The target is the sporulation histidine kinase inhibitor Sda from Shouchella.

Target sequence: MKTLSDNILIEACKNAIKLNLDPDFIHLLLKECQRRNISISHHLNGNDRQVLDKTWSEKEEDSTYERF

Starting minibinder sequence: SPPASKEFRKDVLEFIKQLEKPVIKTAKKKGKPPKEVRRLLRKLRKAAKFIKDNPELTEKEIDSIVLDLIFDVIKFMA

The two are predicted to dock like this:
Amino acid sequence: MKTLSDNILIEACKNAIKLNLDPDFIHLLLKECQRRNISISHHLNGNDRQVLDKTWSEKEEDSTYERF
Amino acid sequence: SPPASKEFRKDVLEFIKQLEKPVIKTAKKKGKPPKEVRRLLRKLRKAAKFIKDNPELTEKEIDSIVLDLIFDVIKFMA
Repeated sequence: MKTLSDNILIEACKNAIKLNLDPDFIHLLLKECQRRNISISHHLNGNDRQVLDKTWSEKEEDSTYERF
Repeated sequence: SPPASKEFRKDVLEFIKQLEKPVIKTAKKKGKPPKEVRRLLRKLRKAAKFIKDNPELTEKEIDSIVLDLIFDVIKFMA
């Protein structure tokens, strides 16, 4: 179940991805989304999804990442 | 409202600690004023200390603190 705080977190993730902020920071936000059982990919457009995919690719050296 | 669990509090404190690295990395990359960087890091550390010192805080209260920190970091990095 999503709460009001979840909606704000989703917007924070979307903003961080859209602005192409530091990949480590984006990753931390995505991990928090995962902890809350939020699928951020549902909330992204095609361009932002491409930024997300690039962010995951740049973090592939850490093979412990889990996909959303 | 019940106090947040020990496990939830532990996860939140780790999350706040992990924010410091990307803040410092961005500060170096963008040449942020040292005073602005110190102010943000101090805010992160004060929030963590507040959560540690107040075991009665609920999940909702802790979420509010963390979301405020997240948006401050976004503004700093933008």

All structures and binding effects described here come from computation, and none is an experimental observation.

## Candidate 1

The binder first receives p.Asp63Ser/p.Ile74Val, both in its third helix. Asp63 forms a salt bridge with target Arg36 but lies near the like-charged Glu32, while Ile74 rests against target Ala12, Leu21 and Phe25.

The pair is predicted to impair binding severely, and the starting design remains the parent sequence. No reliable bound arrangement emerges, so contacts cannot tell us which mutation is responsible.

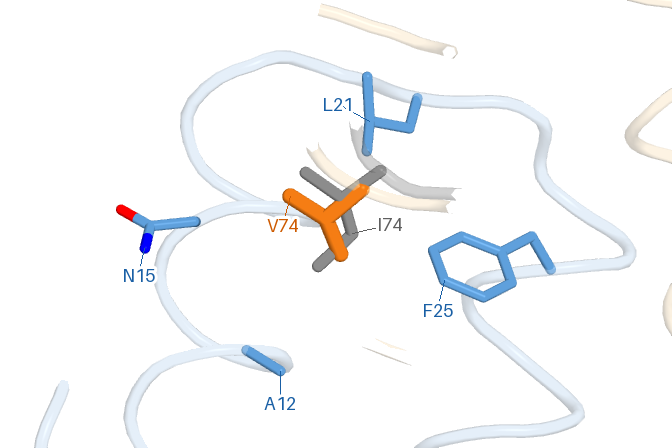
Binder p.Ile74Val near target Ala12, Leu21 and Phe25, with the old side chain gray, the new one orange and target residues blue. Here and below, any dashes link polar atoms that lie close in one sampled model; a bond that most other predictions lack is treated as absent in the text.

## Candidate 2

Also in the third helix, p.Lys60Glu/p.Ile70Val changes a lysine with no lasting target contact and an isoleucine touching target Leu29.

This candidate is predicted to bind better and becomes the parent sequence. Val70 still reaches Leu29, Glu60 finds no stable partner, and binder Asp63 gains a hydrogen bond to target Ser5. The smaller valine may let the helix settle closer, though the charge reversal could also contribute.

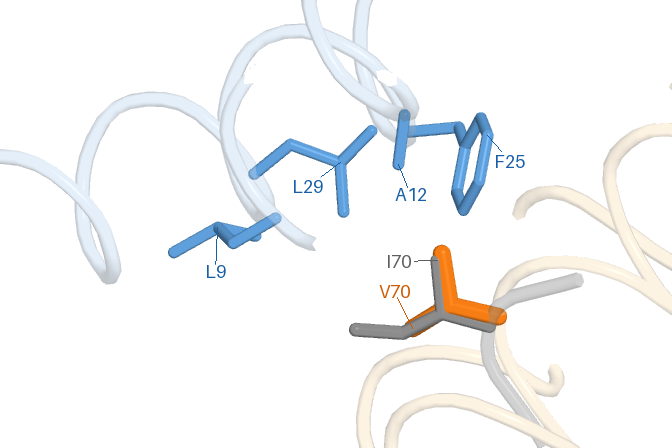
Binder p.Ile70Val with target Leu9, Ala12, Phe25 and Leu29.

## Candidate 3

With p.Leu67Phe/p.Val73Met/p.Ile74Met, the third helix's hydrophobic face changes. Leu67 lies against target Ser5, Ile8 and Leu9, Val73 against Phe25, and Ile74 against Ala12, Leu21 and Phe25.

Binding is predicted to be worse, so the parent sequence stays. The replacements keep those partners, and Met74 extends to target Asn15 and Ala16, but binder Phe71 loses target Ala12. The added bulk may disturb an already close fit.

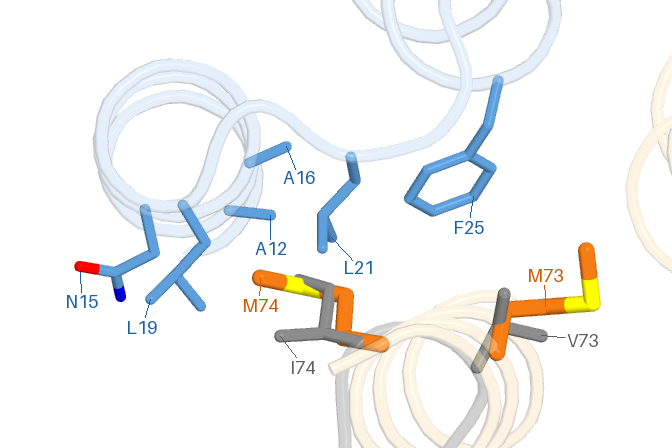
Binder p.Ile74Met and p.Val73Met near target Ala12, Asn15, Ala16 and Phe25.

## Candidate 4

In the first helix, p.Phe8Ser/p.Val12Asn/p.Thr26Val replaces Phe8, which leans on target Arg35, Val12, which has no persistent partner, and Thr26, which grazes target Asp22.

The combination is predicted to improve binding and is carried forward. Val26 now sits against Asp22, while Ser8 and Asn12 make no lasting target contact. Binder Lys21 loses its salt bridge to target Asp24, and binder Pro22 leaves Asp22. Valine's packing may help, but with so much lost, the contacts explain the gain poorly.

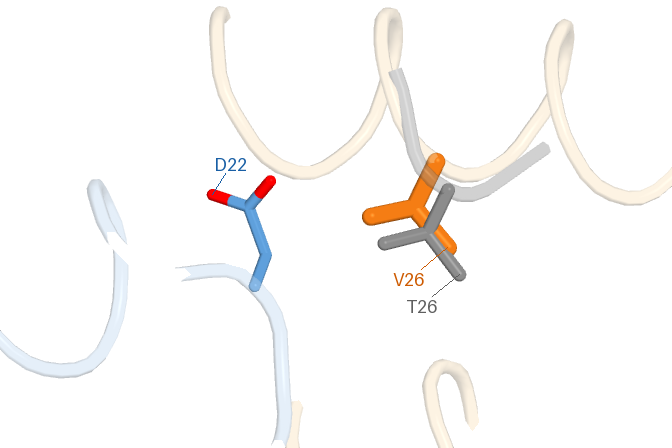
Binder p.Thr26Val beside target Asp22.

## Candidate 5

Next comes p.Lys25Ile/p.Asp63Asn/p.Ile74Val. Binder Lys25 forms salt bridges with target Asp22 and Asp24, Asp63 engages target Ser5 and Arg36, and Ile74 covers Ala12, Leu21 and Phe25.

These mutations are predicted to impair binding greatly and are dropped. Ile25 only brushes the aspartates, Asn63 hydrogen-bonds to Ser5 and Arg36, and Val74 no longer reaches Ala12. Lost charge pairing and an underfilled hydrophobic patch are both plausible causes, and p.Ile74Val has now accompanied two large declines.

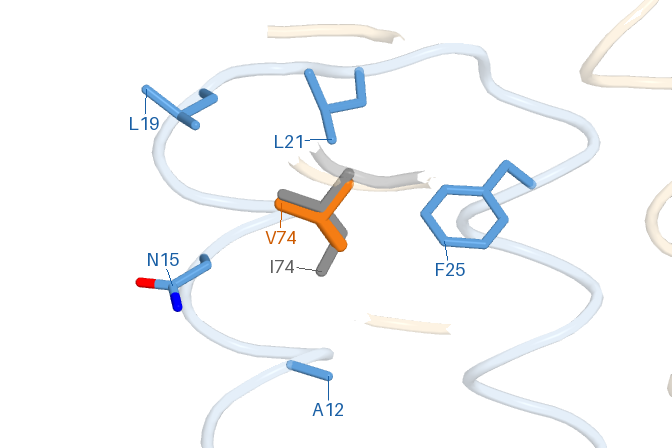
Binder p.Ile74Val with target Ala12, Asn15, Leu21 and Phe25.

## Candidate 6

Near the binder's C-terminus, p.Val73Ile/p.Ala78Glu alters Val73, which touches target Phe25, and the terminal Ala78, which skims target Leu19 and Leu21.

Predicted binding is essentially unchanged, and the parent sequence stands. Ile73 keeps Phe25, and Glu78 lies against Leu19. A contact at a probably mobile chain end may be worth little.

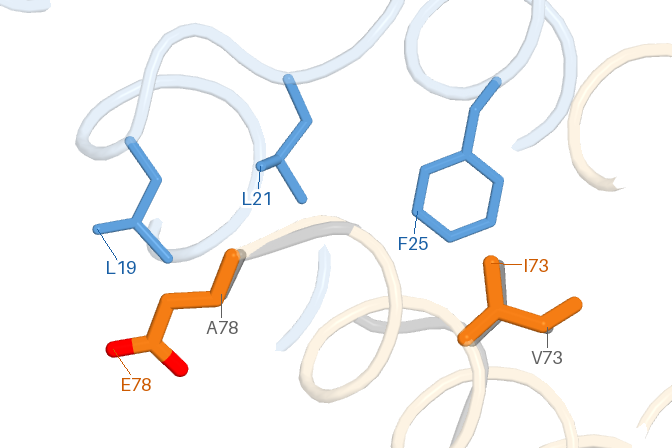
Binder p.Ala78Glu and p.Val73Ile with target Leu19, Leu21 and Phe25.

## Candidate 7

The mutations p.Phe15Leu/p.Leu67Tyr involve the first and third helices, where Phe15 contacts target Leu28 and Leu67 contacts target Ser5, Ile8 and Leu9.

This version is predicted to bind worse and is set aside. Leu15 makes only glancing contact with Leu28 and target Glu32. Tyr67 keeps leucine's partners and adds a hydrogen bond to target Arg36, which apparently cannot offset weaker packing at 15, an awkward ring at 67, or both.

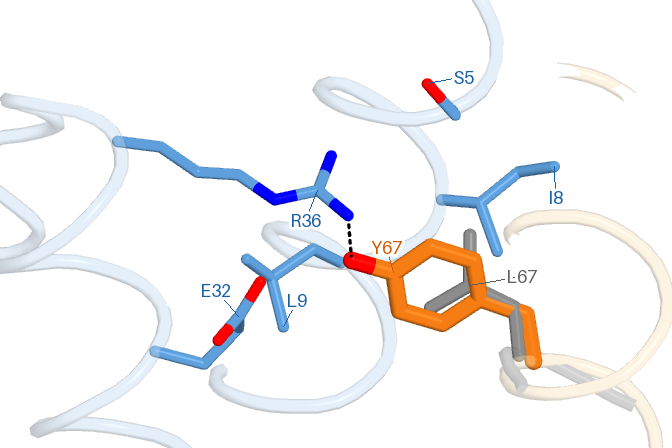
Binder p.Leu67Tyr with target Ser5, Ile8, Leu9 and Arg36.

## Candidate 8

In p.Leu67Val/p.Met77Trp, Leu67 again changes at target Ser5, Ile8 and Leu9, together with Met77, which lies across target Leu21, Asp22 and Phe25.

A steep loss of binding is predicted, so neither is kept. Val67 reaches only Ile8, whereas Trp77 retains methionine's partners. Valine is probably too short here, although the rigid indole may also fit less well than a flexible methionine.

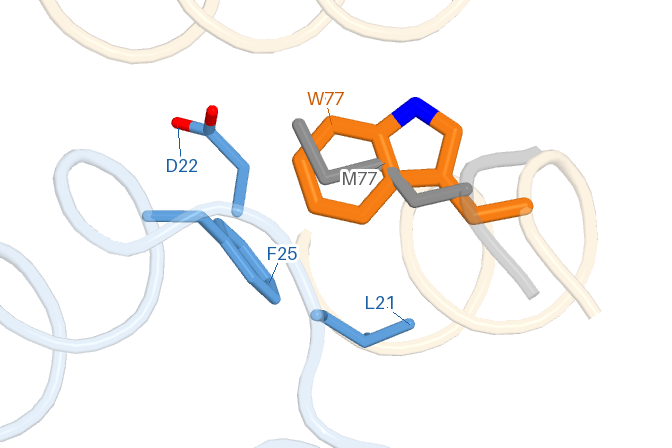
Binder p.Met77Trp against target Leu21, Asp22 and Phe25.

## Candidate 9

Here p.Lys17Arg/p.Val73Ala swaps a first-helix lysine lacking a steady target partner and trims the valine touching target Phe25.

The candidate is predicted to bind about as well as the parent sequence, which is retained. Arg17 stays unengaged and Ala73 still meets Phe25, suggesting that valine's extra methyl groups add little.

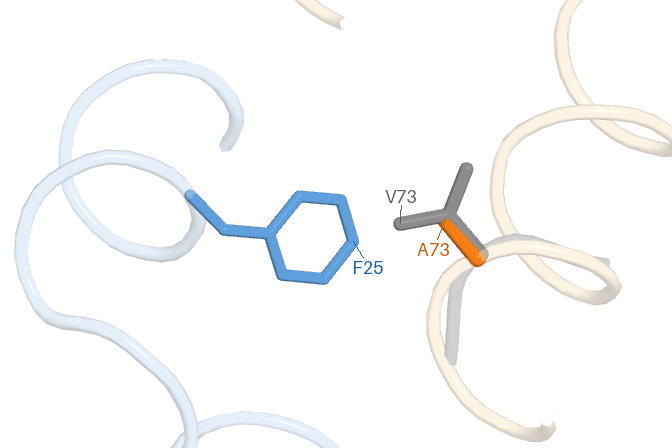
Binder p.Val73Ala beside target Phe25.

## Candidate 10

The same trimming recurs in p.Val37Thr/p.Val73Ala. Val37, in the binder's second helix, has no regular target contact, while Val73 touches target Phe25.

Again no real change in binding is predicted, and the parent sequence stays. Thr37 remains uninvolved and Ala73 keeps Phe25. Binder Phe15 and Leu19 gain contacts while binder Pro22 and Met77 lose some, perhaps a minor reseating with no net benefit.

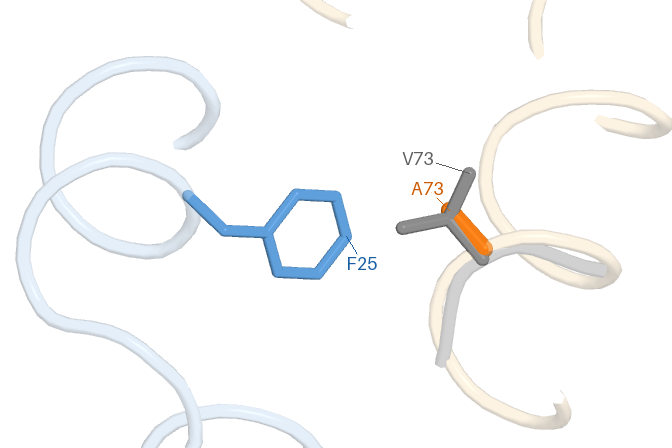
Binder p.Val73Ala and target Phe25.

## Candidate 11

With p.Leu67Phe/p.Val73Phe, rings replace Leu67, against target Ser5, Ile8 and Leu9, and Val73, against target Phe25.

The pair is predicted to bind far worse and is discarded. Both phenylalanines keep the old partners, so the contacts alone offer no explanation. Crowding is a reasonable guess, since position 73 has tolerated only alanine and isoleucine as replacements, and every ring at 67 has accompanied a decline.

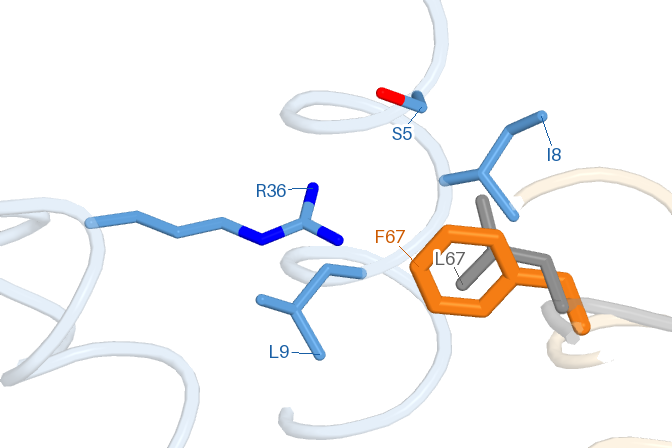
Binder p.Leu67Phe with target Ser5, Ile8, Leu9 and Arg36.

## Candidate 12

The mutations p.Pro22Leu/p.Phe71Tyr change binder Pro22, which touches target Asp24 and Phe25, and Phe71, which lies on target Ile8 and Ala12.

They are predicted to leave binding much as it was and are not adopted. Leu22 additionally reaches target Leu28, and Tyr71 keeps the ring's contacts while hydrogen-bonding to the Ala12 backbone. That bond may merely repay the cost of taking the hydroxyl out of water.

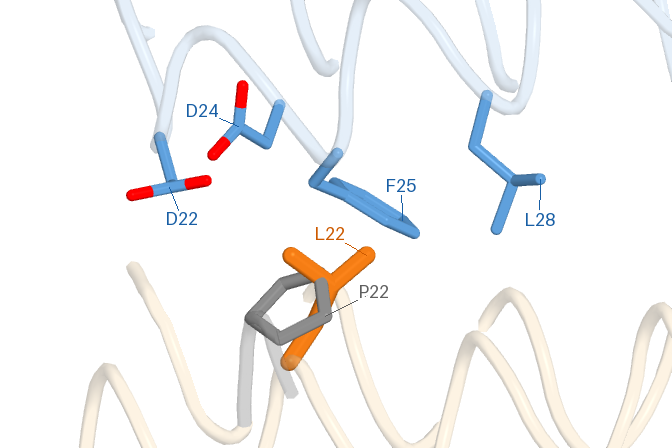
Binder p.Pro22Leu with target Asp22, Asp24, Phe25 and Leu28.

## Candidate 13

Third-helix neighbors change in p.Asp63Ser/p.Ser64Met. Asp63 hydrogen-bonds to target Ser5 and forms a salt bridge with Arg36, while Ser64 has no consistent partner.

This pair is predicted to improve binding and gives the new parent sequence. Ser63 hydrogen-bonds to Arg36, and Met64 settles onto target Ser5 and Ile8. Binder Glu59 gains a salt bridge with target Arg35, and binder Glu60 hydrogen-bonds to Ser5's side chain and backbone. Methionine probably extends the hydrophobic surface, while serine may ease repulsion from target Glu32. Ser63's presence here also points to Val74 as the likelier liability in candidate 1.

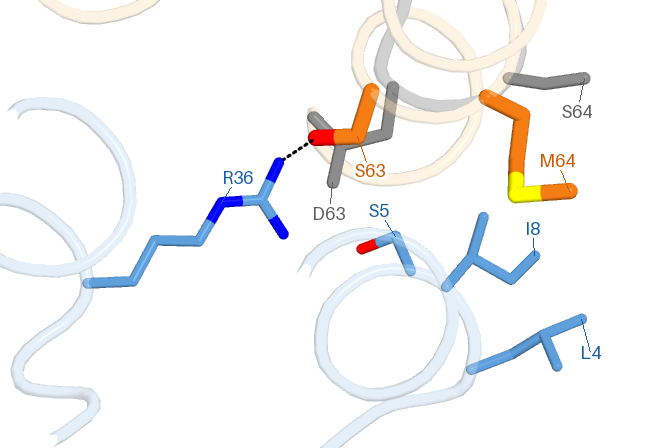
Binder p.Asp63Ser and p.Ser64Met with target Leu4, Ser5, Ile8 and Arg36.

## Candidate 14

In p.Val26Arg/p.Val70Met/p.Met77Tyr, binder Val26 starts against target Asp22, Val70 against Phe25 and Leu29, and Met77 against Leu21, Asp22 and Phe25.

The set is predicted to impair binding drastically and is dropped. No dependable complex is modelled, leaving no new contacts to interpret. Larger side chains may overfill the region around Asp22 and Phe25, whatever attraction arginine offers the aspartate.

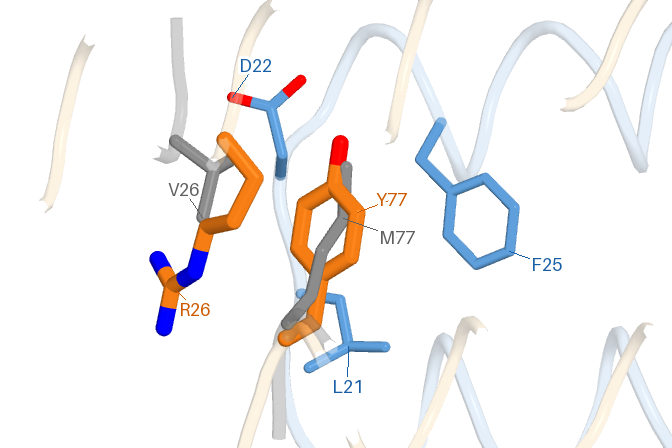
Binder p.Met77Tyr and p.Val26Arg with target Leu21, Asp22 and Phe25.

## Candidate 15

The candidate carries p.Asp11Glu/p.Ser63Ala/p.Ile74Gln. Binder Asp11 forms a salt bridge with target Arg35, Ser63 hydrogen-bonds to Arg36, and Ile74 sits on Ala12, Leu21 and Phe25.

It is predicted to bind worse, so the parent sequence holds. Glu11 preserves the bridge, but Ala63 cannot make the hydrogen bond. Gln74 keeps Leu21 and Phe25 and hydrogen-bonds to the Ala12 backbone, while binder Phe71 loses target Ile8 and Ala12, and binder Glu59 loses Arg35. A polar amide may suit this hydrophobic patch poorly, though the lost bond at 63 could also matter.

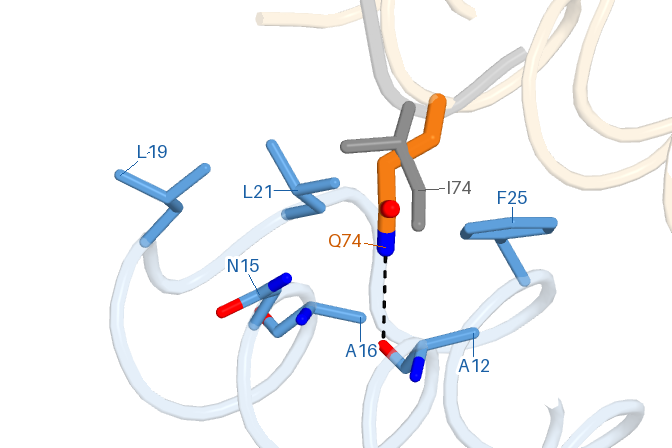
Binder p.Ile74Gln with target Ala12, Asn15, Leu21 and Phe25.

## Candidate 16

With p.Leu67Asn/p.Phe71Arg, polar residues replace Leu67, on target Ser5, Ile8 and Leu9, and Phe71, on target Ile8 and Ala12.

The result is predicted to bind much worse and is not kept. Asn67 touches only Ile8, Arg71 finds no stable partner, and the binder shifts. Its Asp11 and Glu59 leave target Arg35, with Asp11 moving to target Met1 and Lys2. The lost hydrophobic side chains probably held the helix in register.

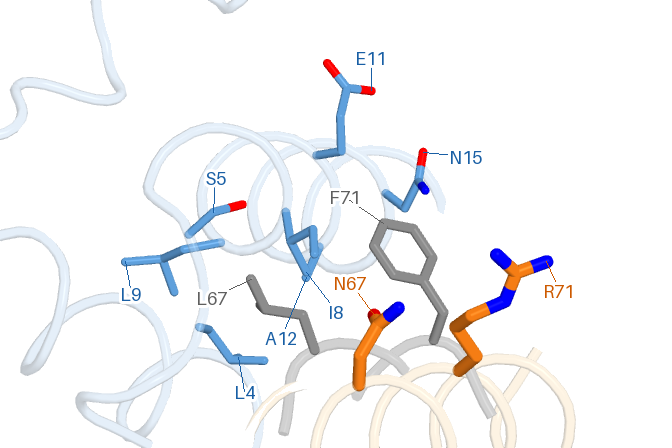
Binder p.Leu67Asn and p.Phe71Arg with target Ser5, Ile8, Leu9 and Ala12.

## What the predictions favor

Candidate 13 is the best design overall, predicted to bind far better than the start through a confidently modelled interface. It carries p.Phe8Ser/p.Val12Asn/p.Thr26Val/p.Lys60Glu/p.Asp63Ser/p.Ser64Met/p.Ile70Val.

Final sequence: SPPASKESRKDNLEFIKQLEKPVIKVAKKKGKPPKEVRRLLRKLRKAAKFIKDNPELTEEEISMIVLDLVFDVIKFMA

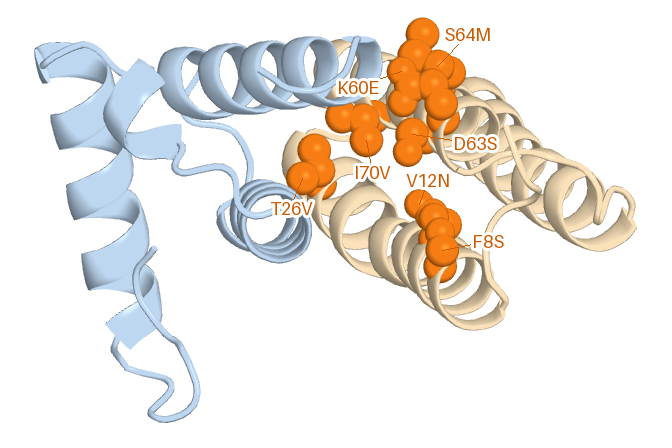
The final complex, with the target pale blue, the binder pale orange and side chains differing from the start as orange spheres.

The predictions favor a closely fitted hydrophobic stripe along the binder's third helix, although mutations always came in groups, so individual roles are inferred. Met64, Leu67 and Phe71 cover the target surface around Ile8, while Val70, Ile74 and Met77 surround target Phe25. Position 71 accepts tyrosine, and 73 accepts alanine, valine or isoleucine. From the first helix, Phe15 covers target Leu28, Leu19 meets Phe25 and Val26 meets Asp22.

Around this core, the favored binder offers complementary polar groups: Lys25 for target Asp22 and Asp24, Asp11 and Glu59 for Arg35, Glu60 for Ser5, and Ser63 for Arg36.

The predictions argue against replacing binder Leu67 or Ile74, since every larger, smaller or polar substitute tried accompanied a decline. They also discourage rings at 73 or 77, arginine at 71, and trading hydrophobic fit for an extra hydrogen bond.